Side-chain replacements in a nanobody designed against D-aminoacyl-tRNA deacylase

The target is a bacterial D-aminoacyl-tRNA deacylase, an enzyme that removes D-amino acids from mischarged tRNAs. The site spans helices and adjoining loops, where hydrophobic side chains lie among charged ones. All structures and binding outcomes here are computed, not measured.

Target sequence: MRAVVQRVLQASVAIDGAVHGAIDGGLLVYLGVGKGDGPKESEWLLGKLLGLRIFANAEGKMDRSVLDVGGALLLVSQFTLYGDLKKGLRPSFEGAMEPALARASYDDFVTRARQRIRVETGVFAADMRVSSVNDGPVTIWIDSEKSAGMSR

Starting nanobody sequence: EVQLLESGGGEVQPGGSLRLSCAASGFTISEAVMSWYRQAPGKQREWVSTIRIDGTTYYAESVKGRFTISRDNAKNTLYLQMSSLRAEDTAVYYCAKPGDSDSTDLDELFSWGQGTLVTVKP

Numbering is sequential along each chain and follows no antibody scheme. Initially, binder framework residues Y37 and W47 hydrogen-bond to the backbone of target R116 and Q115, respectively. CDR1 and CDR2 meet the target around G70, while CDR3 covers target L46, L50 and L67 and forms salt bridges with R53 and R116. Each trial modifies the running best, and only improvements are carried forward.

In trial 1, the combination T56→I, T104→V, L106→I and F110→D is expected to weaken binding. I106 still rests against target L46 and R116, but V104 loses target G47, and D110 only grazes target L67, which the phenyl ring covered. Position 56 stays outside the interface. A charge beside leucine may be costly, although no replacement is isolated.

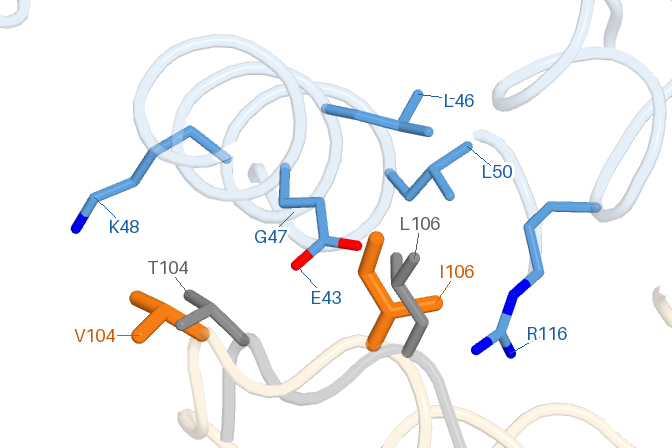
L106→I and T104→V near target L46, G47, K48 and R116, with old side chains gray, new ones orange and target residues blue. In every panel, a dashed line is a polar contact in that particular model; only those that persist from model to model count as bonds in the text.

In trial 2, the R52→Q variant should bind less tightly than the running best, according to the prediction. In CDR2, glutamine keeps arginine's hydrogen bond to the backbone of target G70 and adds one to V69. The extra bond evidently does not compensate, perhaps because a positive charge is useful near target D24.

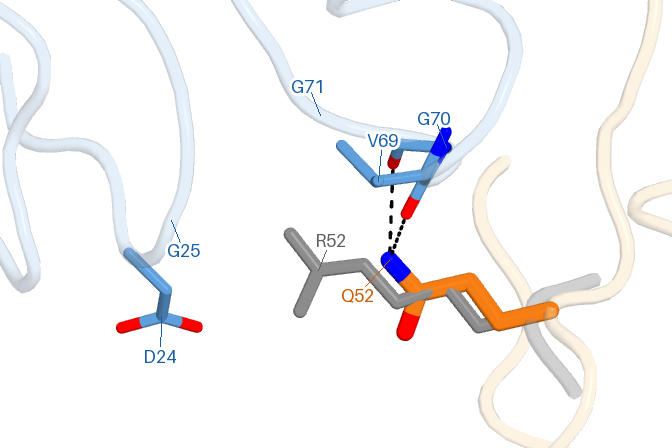
R52→Q near target D24, V69 and G70.

In trial 3, the variant with R52→L, L106→T and F110→W is modelled as strongly affinity-lowering. L52 cannot make arginine's hydrogen bond to target G70. T106 gains hydrogen bonds to target E43 and R116, and W110 gains one to the R116 backbone. Losing the charge at 52 or hydrophobic bulk at 106 may outweigh these additions.

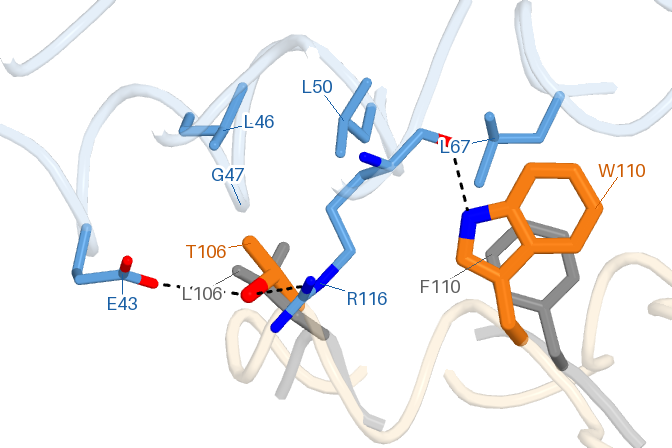
L106→T and F110→W near target E43, L46, L67 and R116.

In trial 4, P98→I is expected to weaken binding greatly. This CDR3 proline sits against target L67 and D68, and with isoleucine the binder cannot be placed reliably. The compact, rigid ring probably fits this surface or sets the path of the loop.

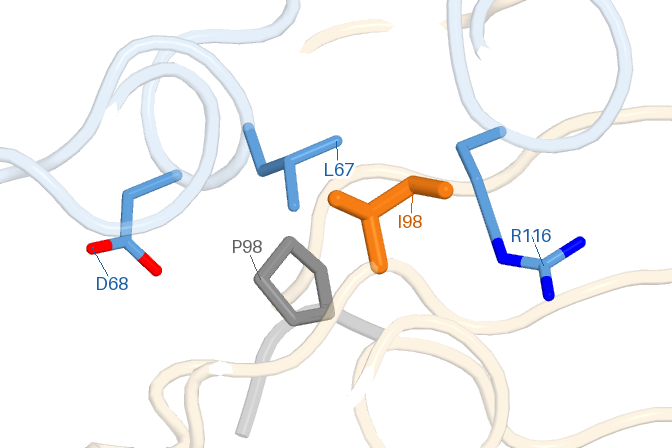
P98→I near target L67, D68 and R116.

In trial 5, the R52→E variant is predicted to bind far less tightly than the running best. Arginine bonds to the backbone of target G70, whereas glutamate yields no dependable binding geometry. A carboxylate cannot donate that hydrogen bond and may repel target D24, which would explain a larger penalty than glutamine's.

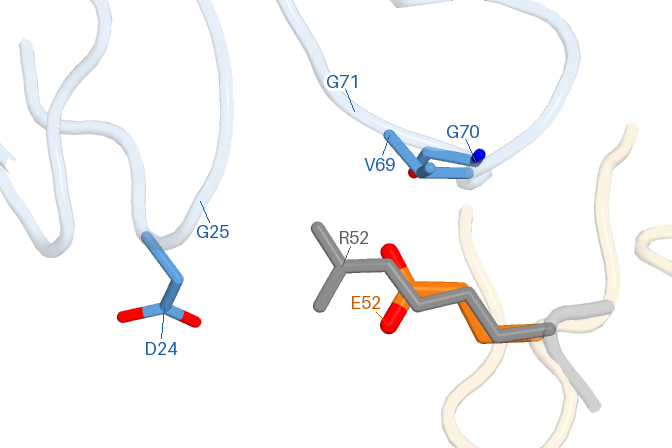
R52→E near target D24, V69 and G70.

In trial 6, the variant with D102→A, D107→K and F110→Y is computed to be strongly affinity-lowering. The salt bridges from D102 to target R53 and from D107 to target R116 disappear, and binder L106 leaves target L46. Y110 retains the contact with target L67, so the lost charge pairs are the likelier cause.

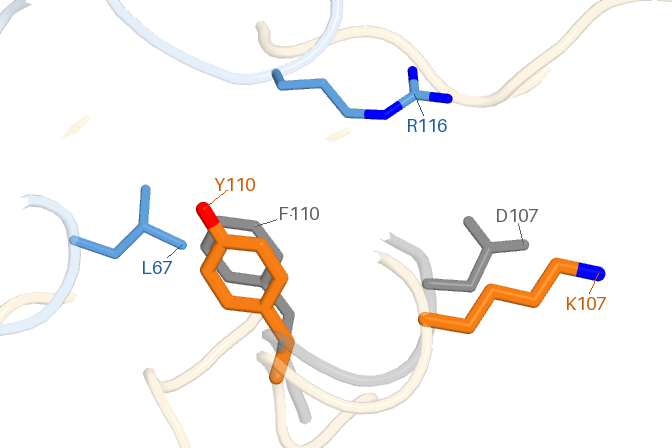
F110→Y and D107→K near target L67 and R116.

In trial 7, with T56→I, G99→S and T104→G, the predicted affinity rises. Position 56 remains without a stable contact, and S99, like the glycine before it, only brushes target D68. G104 gives up threonine's packing against target G47 and K48, and binder R52 loses its bond to target G70. The contacts do not explain the gain, though glycine might relax CDR3. All three replacements are carried forward.

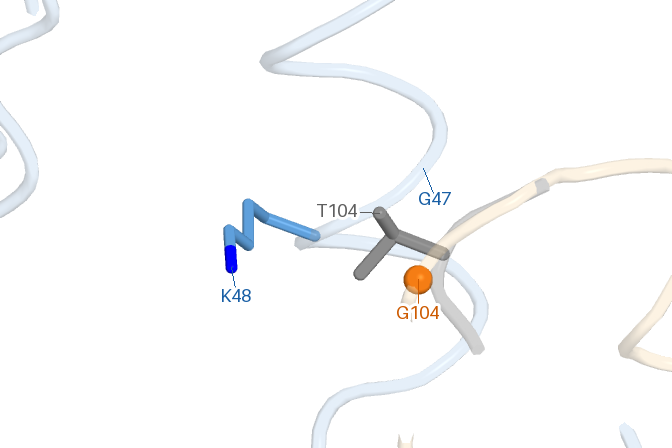
T104→G near target G47 and K48.

In trial 8, the combination R52→N, Y58→N and L106→E is expected to weaken binding. N52 bonds to the backbone of target G70, but N58 loses tyrosine's hydrogen bond to target D24. E106 trades packing against target L46 and G47 for a salt bridge with R116, possibly a poor exchange on a partly hydrophobic surface.

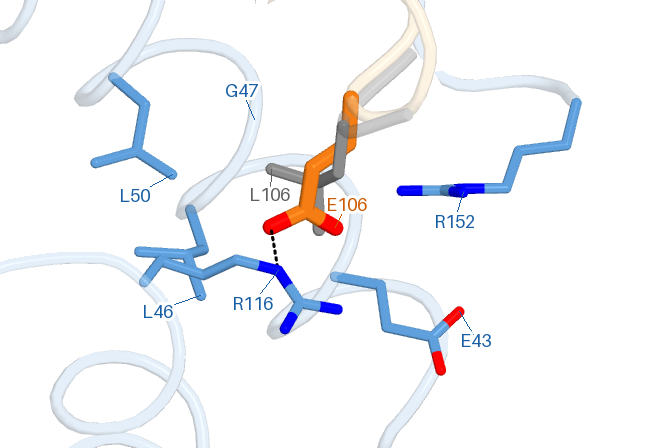
L106→E near target E43, L46, G47 and R116.

In trial 9, the F110→N variant is predicted to bind more tightly than the running best. Phenylalanine lies against target L67, whereas asparagine has no lasting contact. Elsewhere, the salt bridge from binder D107 to target R116 is regained, and binder Q44 takes over from E46 against target Q115. Removing the ring may let CDR3 settle more favorably. N110 is kept.

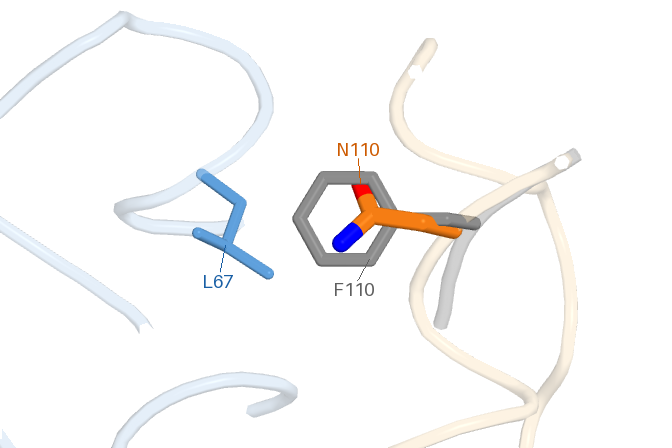
F110→N near target L67.

In trial 10, the variant with I53→P, Y58→L and D105→N is modelled as affinity-lowering. Binder positions 53 and 105 make no stable contact before or after. L58 loses the hydrogen bond to target D24 and most of the packing against R118, a visible loss that need not be the only cause.

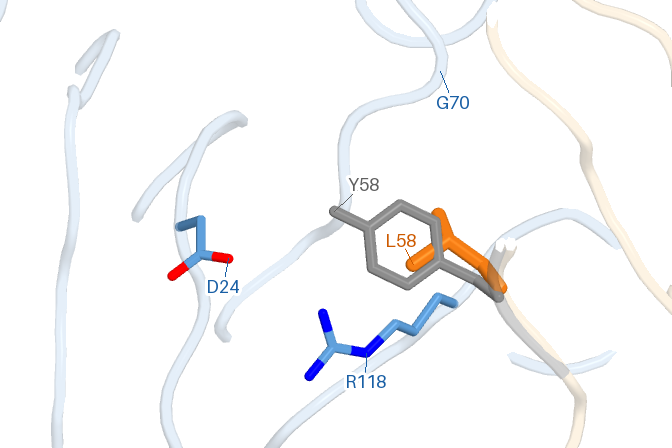
Y58→L near target D24, G70 and R118.

In trial 11, with I53→P alone, the predicted affinity falls. Neither residue holds a contact with the target, so the effect is presumably indirect, perhaps a change in the CDR2 backbone beside binder R52.

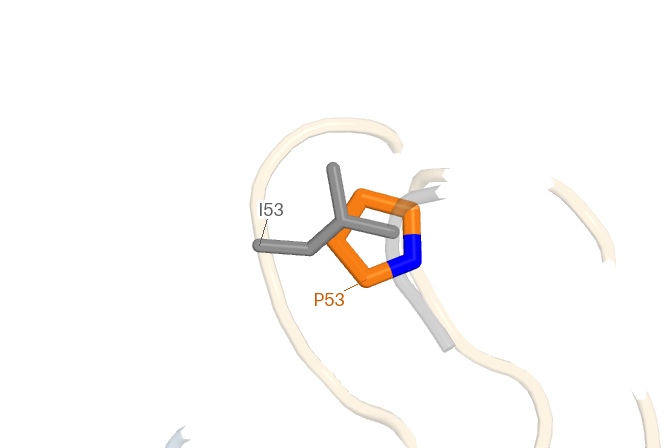
I53→P, with no target residue close enough to be drawn.

In trial 12, the combination S101→Q, D102→Q and D107→E is expected to weaken binding. Position 101 still only skims target R53, and E107 preserves the salt bridge with target R116. Q102 lies against target R53 but cannot pair with its charge, again suggesting that an acid is useful at 102.

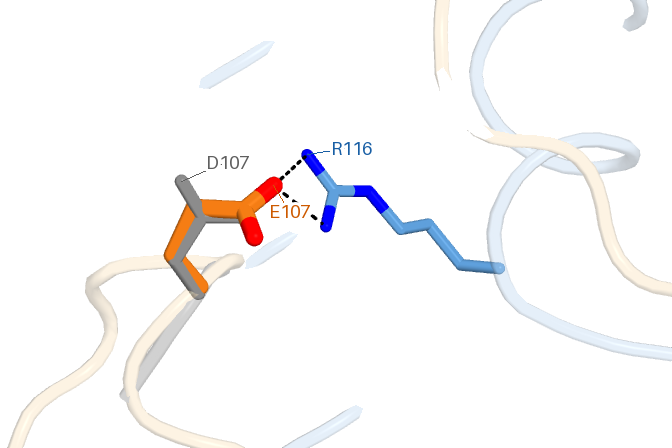
D107→E near target R116.

In trial 13, the variant with S99→T, G104→I and N110→F should, by prediction, bind less tightly than the running best. T99 makes only glancing contacts, I104 adds packing against target W44, G47 and K48, and F110 returns to target L67. Reversing the favorable replacement of trial 9 plausibly contributes, despite the broader contact.

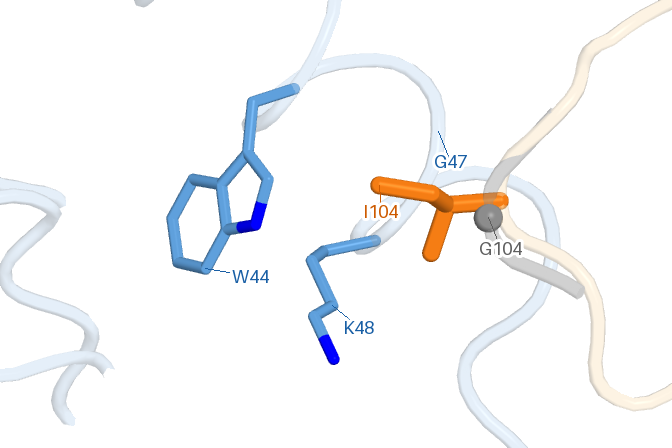
G104→I near target W44, G47 and K48.

In trial 14, the variant with Y58→H, S99→G and G104→D is computed to be affinity-lowering. H58 stays against target R118 but loses the bond to D24, and position 99 remains marginal. D104 gains a salt bridge with target K48, which apparently fails to offset the lost bond or altered loop flexibility.

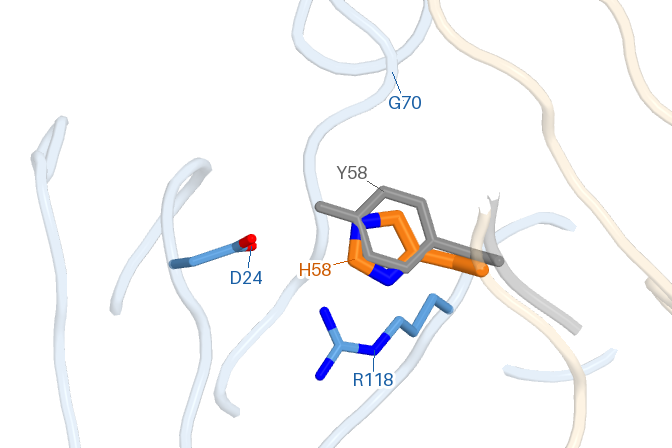
Y58→H near target D24, G70 and R118.

In trial 15, with V33→A, I53→P, Y58→L and S99→T, the predicted affinity rises. In CDR1, valine's packing against target D68, V69 and G70 gives way to a backbone-to-backbone hydrogen bond between A33 and D68. P53 brushes target D68 and V69, and T99 has no stable contact. L58 rests on target R118 without bonding to D24, while binder R52 gains a salt bridge with D24 and recovers its bond to target G70. The smaller alanine may allow a closer approach that accommodates replacements found earlier in poorer variants, but it is never tested alone. All four are kept.

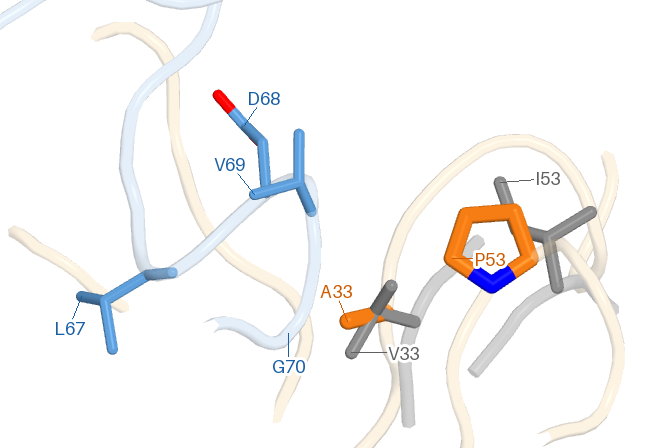
V33→A and I53→P near target L67, D68, V69 and G70.

The best design overall carries V33→A, I53→P, T56→I, Y58→L, G99→T, T104→G and F110→N. It is predicted to bind far better than the starting nanobody, and its interface is modelled with confidence.

Final sequence: EVQLLESGGGEVQPGGSLRLSCAASGFTISEAAMSWYRQAPGKQREWVSTIRPDGITLYAESVKGRFTISRDNAKNTLYLQMSSLRAEDTAVYYCAKPTDSDSGDLDELNSWGQGTLVTVKP

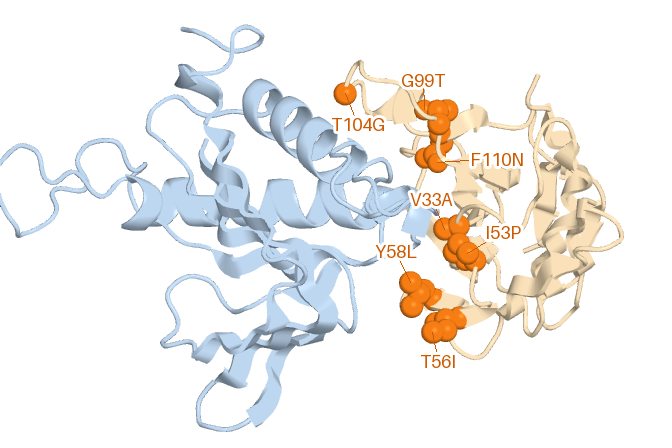
The final complex, with the target pale blue, the binder pale orange and side chains that differ from the start as orange spheres.

The predictions favor a binder that complements the target's charges, with R52 facing target D24 and G70, and aspartates at 102 and 107 facing target R53 and R116. They also favor proline at 98 against target L67 and D68 and, less certainly, leucine at 106 against target L46. Binder Y37 and W47 hold the backbone of target R116 and Q115, and binder L109 covers target L50 and L67, although these three are never varied. Asparagine is preferred to phenylalanine at 110, while small residues at 33 and 104 are supported only in combination. The predictions argue against neutralizing or reversing the paired charges, putting isoleucine at 98, introducing proline at binder position 53 on its own, or treating an added contact as a benefit in itself.